A leucine on a loop of the target, a cupin domain-containing protein from Actinomycetes, lies under a cluster of the starting nanobody's side chains. The site also takes in a proline-containing loop and a strand ending in tryptophan.

Target sequence: MLADVEPPFIPEGASGMTVFVEWEPGHTGSPPHRHSGPCFGYVLEGAVRWELEGEPERVIKAGETFWEPGGEVIHYQNGNASSDVPAKYIVFMMCAPGQPMLTLVEEQELTERAHLRASRPTD

Starting nanobody: EVQLVESGGGTVQPGGSLRLSCEVSGTNIENYLMGWDRQAPGKQRELVATIDISGITYYADSVKGRFAISRDKDKNTVYLEMNNLKPEDTAVYYCDVLAFNARTNRAIFSWGQGTQVTVSS

Structure prediction before any mutation:
Amino acid sequence: MLADVEPPFIPEGASGMTVFVEWEPGHTGSPPHRHSGPCFGYVLEGAVRWELEGEPERVIKAGETFWEPGGEVIHYQNGNASSDVPAKYIVFMMCAPGQPMLTLVEEQELTERAHLRASRPTD
Amino acid sequence: EVQLVESGGGTVQPGGSLRLSCEVSGTNIENYLMGWDRQAPGKQRELVATIDISGITYYADSVKGRFAISRDKDKNTVYLEMNNLKPEDTAVYYCDVLAFNARTNRAIFSWGQGTQVTVSS
Repeated sequence: MLADVEPPFIPEGASGMTVFVEWEPGHTGSPPHRHSGPCFGYVLEGAVRWELEGEPERVIKAGETFWEPGGEVIHYQNGNASSDVPAKYIVFMMCAPGQPMLTLVEEQELTERAHLRASRPTD
Repeated sequence: EVQLVESGGGTVQPGGSLRLSCEVSGTNIENYLMGWDRQAPGKQRELVATIDISGITYYADSVKGRFAISRDKDKNTVYLEMNNLKPEDTAVYYCDVLAFNARTNRAIFSWGQGTQVTVSS
């Protein structure tokens, strides 16, 4: 068993999509963003920096699973944890109807919500 | 197949300005996250600016207030306006797109060939 979780919600009428993501060595990934529903994933190669609002920053290694609840939770980091090798993973996303894969968060909101981060910002 | 053609690079003195363009074919840019990365000699690639499908933007701290990302949906083109350029901005600049391939259900991060920006004192 790699994961056994209870998402706080699943969007009504959600569409499911499975995506393959690859980050070149040293790439910082997506900017802080949100998803309209839960996402589940598995790291195929390398290692991913991982930070969700309200949870400590961590590194997810090849052979490990991850998930995020979506909704109001900001996903701060998903980039490559290595400067030497690519990071590759798959993500299954349950998106609300008509919603994009992810949406960015405006800088003002990031500032207002910074107190909800469990880890201190990377200097 | 998605293709990206960057242009607008060149050599400029410190304090100068340049406008980079990225013409995209094979997908509609208004449906995807678009961005610019850069790579300086001897350094890792870094994210410079991103614009999402709703027009919300993100900038790296090193370029905030000096750079502006925009897009023209009619020309399927993404721009990076670079002002008050500094020697530290010297790099190859790459346009990227997170494109969803409906046939394979894969997100694709496509990179152009890059355009050289040189800020010389």

Numbering runs sequentially along each chain, without an antibody scheme. Every structure here, like every gain, loss or tie, is a computed estimate rather than a measurement.

What happens when the binder takes Y58W in CDR2 and F109G in CDR3? The predicted effect is neutral, and the starting design stays. W58 keeps tyrosine's contact with target P31 but loses P32. Glycine gives up the packing on target W23, while binder I108 picks up V21, W23 and a backbone hydrogen bond with F20. These gains and losses may cancel.

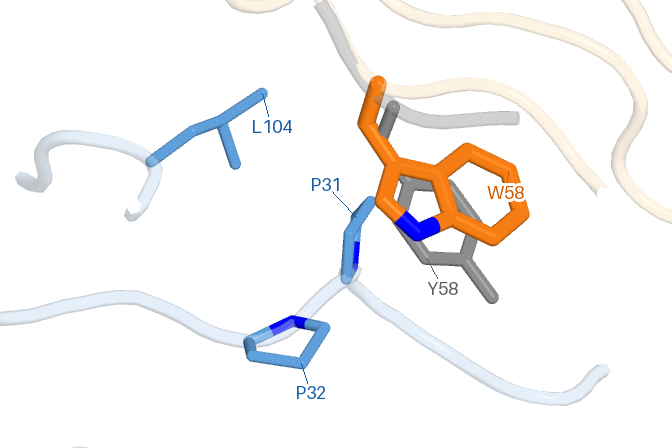
Y58W near target P31, P32 and L104, with the old side chain gray, the new one orange and target residues blue. In every panel, a dashed line is a polar contact in that particular model; the text counts only contacts that most of the models share.

How do I56W and T57S, neighbors in CDR2, fare? This step is predicted to weaken binding greatly. Binder I56 had rested against target L104 and E106, while T57 only grazed L104. The variant has no reliable pose, so crowding by the large tryptophan is only a guess.

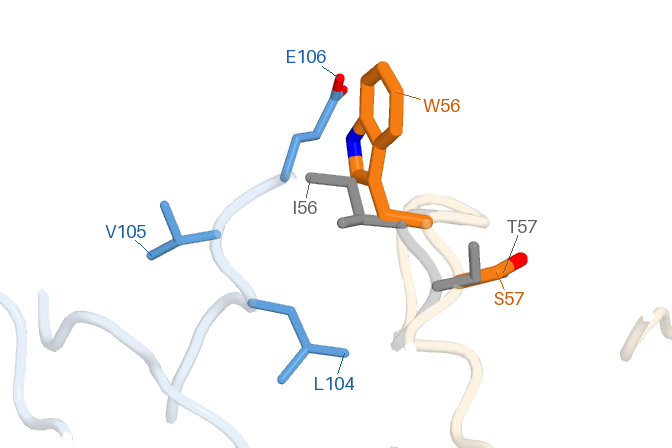
I56W and T57S laid onto the earlier pose, beside target L104, V105 and E106.

What does A107M do in CDR3? Its predicted effect is strongly positive, making this the best design so far. Alanine hardly reached target V19 and F20. Methionine packs against target M101 and forms a backbone-to-backbone hydrogen bond with F20, so its long, nonpolar side chain plausibly anchors CDR3 along the strand. Binder Y32 also gains target P100 and M101, and L33 gains S30. The improvement comes despite the framework losing D37's hydrogen bond to target H27 and R45's salt bridge with E24.

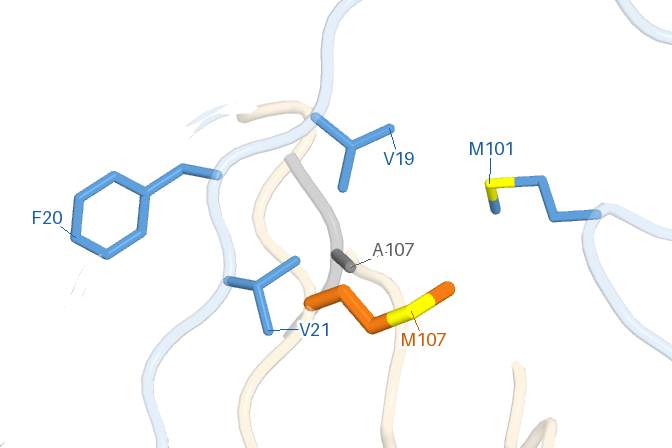
A107M beside target V19, F20, V21 and M101.

What follows from I51V in CDR2 with M107Q? Binding is predicted to weaken, so methionine stays. Binder position 51 loses only a faint touch on target L104. Q107, however, loses both the M101 packing and the F20 hydrogen bond, the pose shifts, and the new contacts of binder Y32 and L33 disappear. A polar amide probably suits this greasy spot poorly, though I51V may contribute.

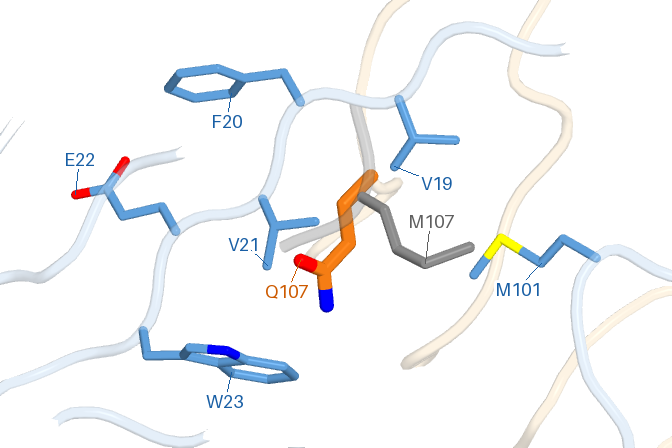
M107Q beside the target strand from V19 to W23, and M101.

How does the binder respond to I56R and F109D? The predicted effect is strongly negative. Charged groups replace the isoleucine on target L104 and E106 and the phenylalanine on target W23 and H27, and no dependable pose emerges. Losing nonpolar packing could be the cause, but the two changes cannot be separated.

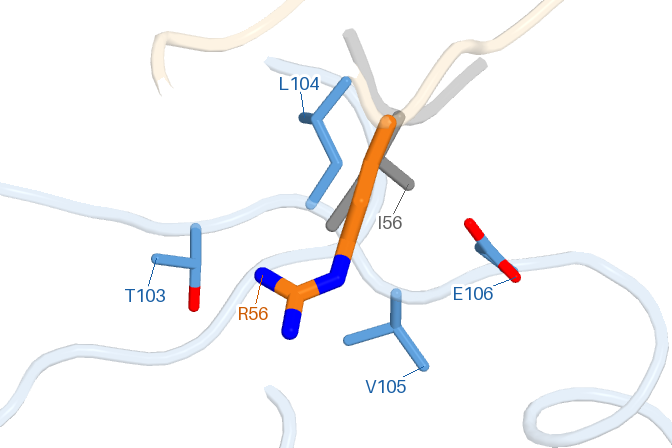
I56R near target T103, L104, V105 and E106.

What about I56L alone? It is predicted to weaken binding sharply. Leucine meets the same target residues, L104 and E106, so the contacts do not explain the drop. With tryptophan and arginine also faring badly, the position may need isoleucine's particular shape, branched next to the backbone.

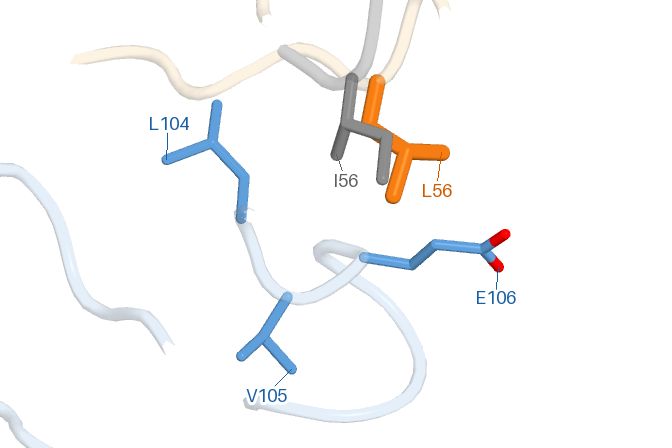
I56L beside target L104, V105 and E106.

Where do Y32Q in CDR1 and S54L in CDR2 lead? The predicted effect is positive, and both are carried forward. Binder position 32 keeps target M101 and trades P100 for L102. Serine 54 had no lasting contact, whereas leucine lies against target P100 and T103. Covering the proline ring with a nonpolar side chain is a plausible benefit, although the credit belongs to the pair.

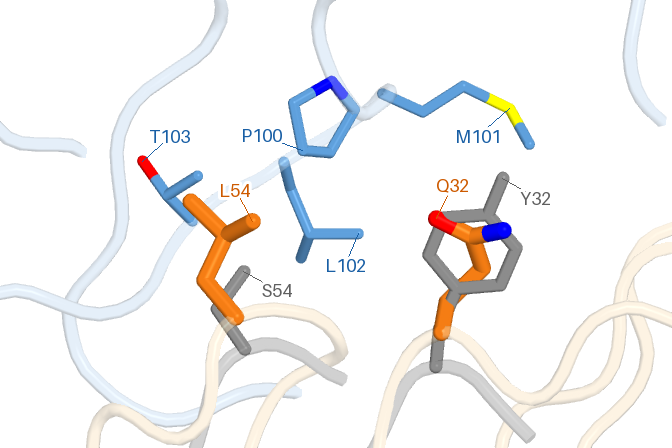
Y32Q and S54L beside target P100, M101, L102 and T103.

What comes of T50V and I51V in CDR2? Together they are predicted to weaken binding greatly. V50 touches target P31 and L104 just as threonine did, and V51 loses its slight contact with L104. Elsewhere, binder L33 leaves target S30 and L54 leaves P100. Removing a hydroxyl and trimming position 51 may subtly reshape CDR2, but neither change is isolated.

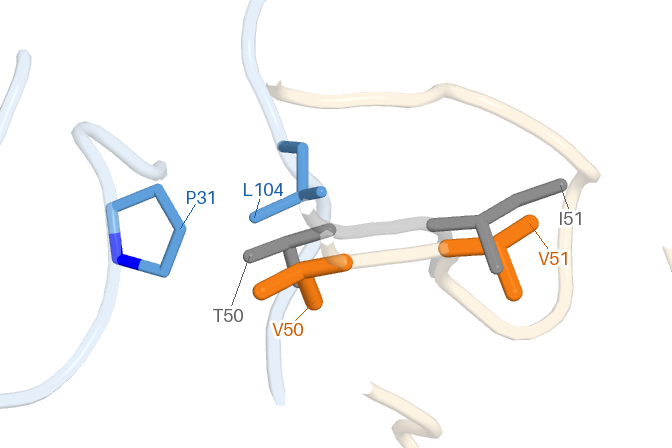
T50V and I51V near target P31 and L104.

How do N31P in CDR1 and F109Y affect the design? They are predicted to strengthen binding, and both join the best design so far. Tyrosine preserves the packing on target W23 and H27 and adds a hydrogen bond to H27, though binder L33 loses target S30. Binder position 31 makes no stable contact either way. The new bond may help, as might proline stiffening CDR1.

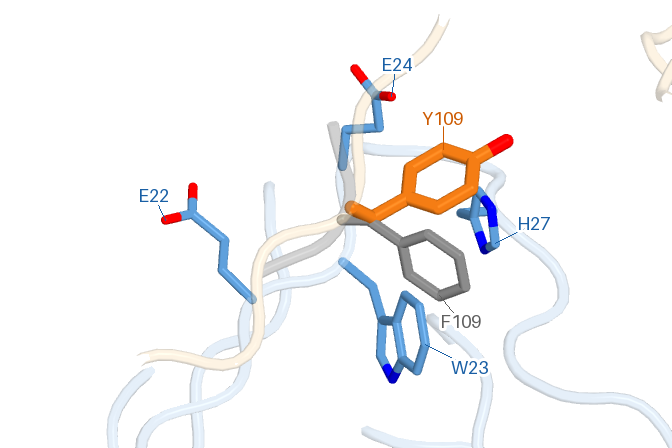
F109Y beside target E22, W23, E24 and H27.

What is the result of L33M in CDR1 with D52G in CDR2? The predicted effect is negative. Methionine sits on target S30 and P31, leaving the L102 and L104 that leucine covered. Glycine loses aspartate's hydrogen bond to the L104 backbone and most of its packing there. Binder Q32 and L54 also lose target L102 and T103, respectively. Both changes appear to loosen the hold on this loop.

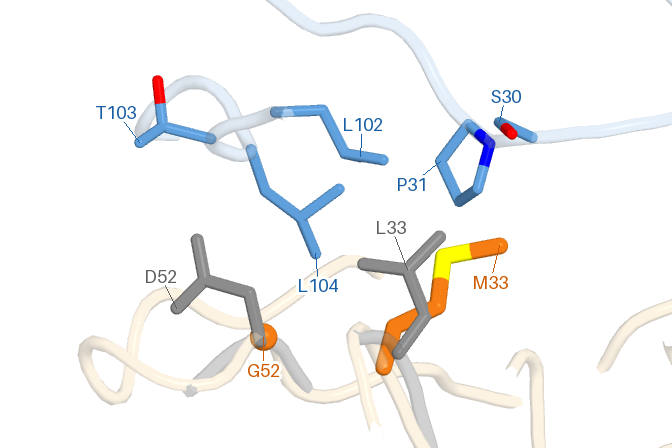
L33M and D52G near target S30, P31, L102, T103 and L104.

What happens when Y58W is paired with Y109Q? Binding is predicted to strengthen, and both changes are kept. W58 rests on target P31 and P32, giving up tyrosine's contact with L110. Q109 still packs on target W23 and H27, and now on E24, exchanging the H27 hydrogen bond for bonds to the backbone of E22 and E24. Binder D96 now bonds to H27, and L33 regains target S30. This polar network offers a likely explanation, and it shows that position 109 need not be aromatic, but the tryptophan's share is unknown.

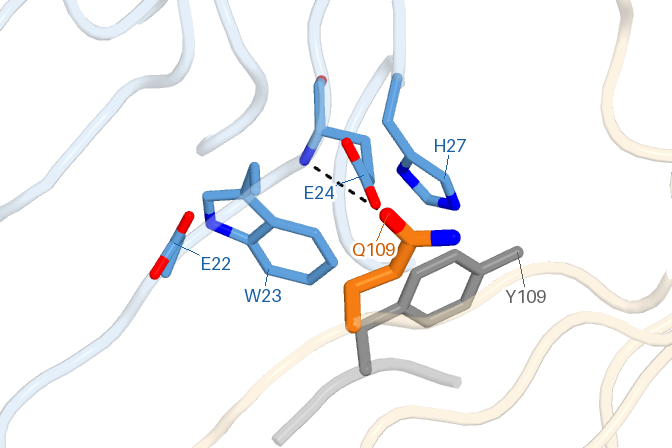
Y109Q beside target E22, W23, E24 and H27.

What does L54Y do? Its predicted effect is negative, so leucine stays. Tyrosine retains target P100 and T103 and adds a hydrogen bond to Q99, while binder Q32 gains one to the M101 backbone. However, binder D96 loses target H27 and L33 loses S30. The larger ring may nudge the binder, buying local bonds at the expense of distant contacts.

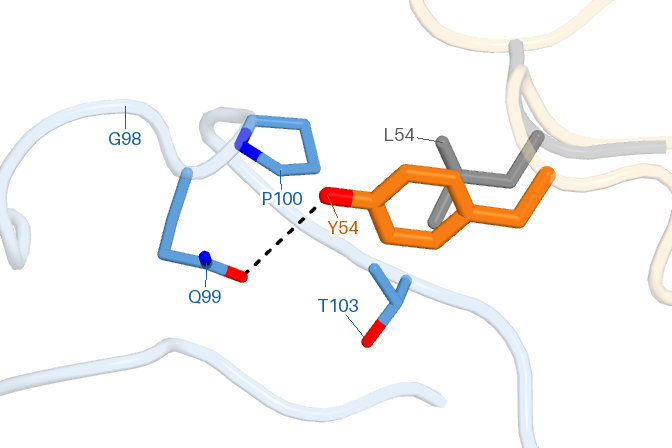
L54Y beside target G98, Q99, P100 and T103.

How do L33D and the CDR3 change R106V turn out? This step is predicted to weaken binding. Leucine packed against target S30, L102 and L104, which aspartate only brushes. A short, charged side chain is probably a poor partner for those leucines. V106 keeps arginine's contact with target F20, but binder I108 loses its own, so either change could matter.

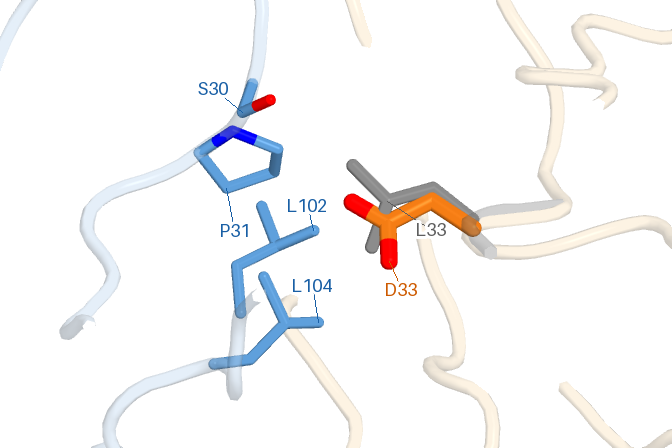
L33D near target S30, P31, L102 and L104.

What does T50L bring? The predicted effect is negative. Leucine keeps target P31 but loses L104. Binder Q32 leaves target M101, L33 leaves S30, and the hydrogen bond to H27 passes from binder D96 to Q109. Since the step containing valine also fared poorly, threonine's small size and hydroxyl may both count.

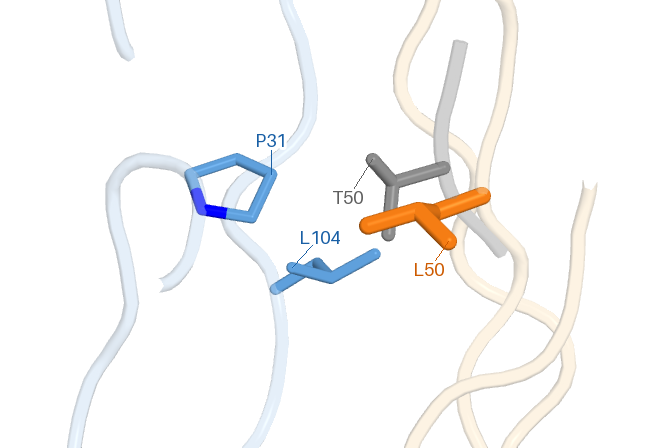
T50L beside target P31 and L104.

What about L33I with R106L? The pair is predicted to weaken binding. Isoleucine holds target L102 and L104 but swaps S30 for P31, and L106 adds target E22 to F20. Binder L98 and M107 gain packing too, yet W58 loses target P31 and D96 loses H27. Those losses may outweigh the extra packing, though neither change can be blamed alone.

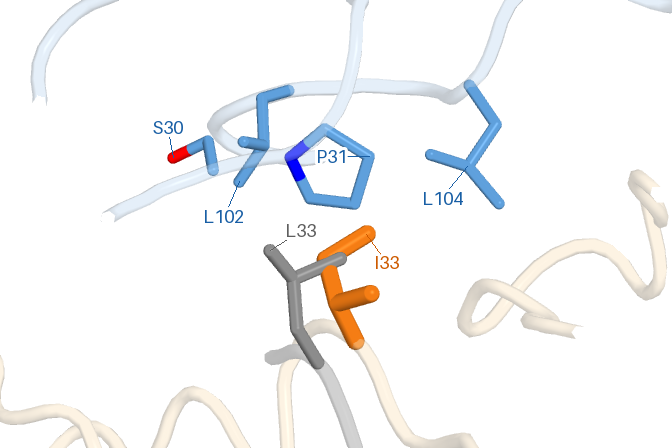
L33I near target S30, P31, L102 and L104.

The best design overall carries N31P, Y32Q, S54L, Y58W, A107M and F109Q. It is predicted to bind much more strongly than the start, with a confidently modelled interface.

Final nanobody: EVQLVESGGGTVQPGGSLRLSCEVSGTNIEPQLMGWDRQAPGKQRELVATIDILGITWYADSVKGRFAISRDKDKNTVYLEMNNLKPEDTAVYYCDVLAFNARTNRMIQSWGQGTQVTVSS

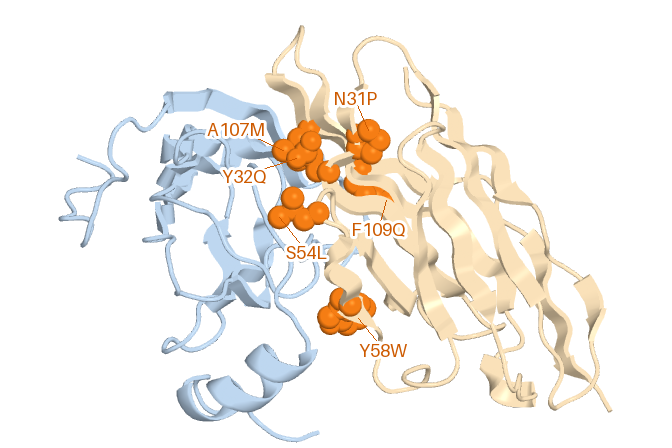
The final complex, with the target pale blue, the binder pale orange and side chains that differ from the start as orange spheres.

The predictions favor a binder that grips both the target's F20–E24 stretch and its P100–L104 loop. In CDR3, they favor a long, nonpolar methionine at 107, packing on target V19 and M101 while its backbone pairs with the strand. They also favor glutamine at 109, bonding to the target backbone, with binder D96 engaging target H27. Around target L104, the preferred binder residues are the original L33, T50, D52 and I56. Leucine at binder 54 covers target P100, and an aromatic ring at 58 covers target P31 and P32.

The predictions discourage replacing binder I56, even with leucine, or enlarging positions 50 and 54 beyond threonine and leucine. Charge at 33 or 109, glutamine at 107, glycine at 52 and valine at 51 also look unfavorable, though each appears only alongside another change. On this target, an added contact seems worthwhile only if the rest of the interface stays well seated.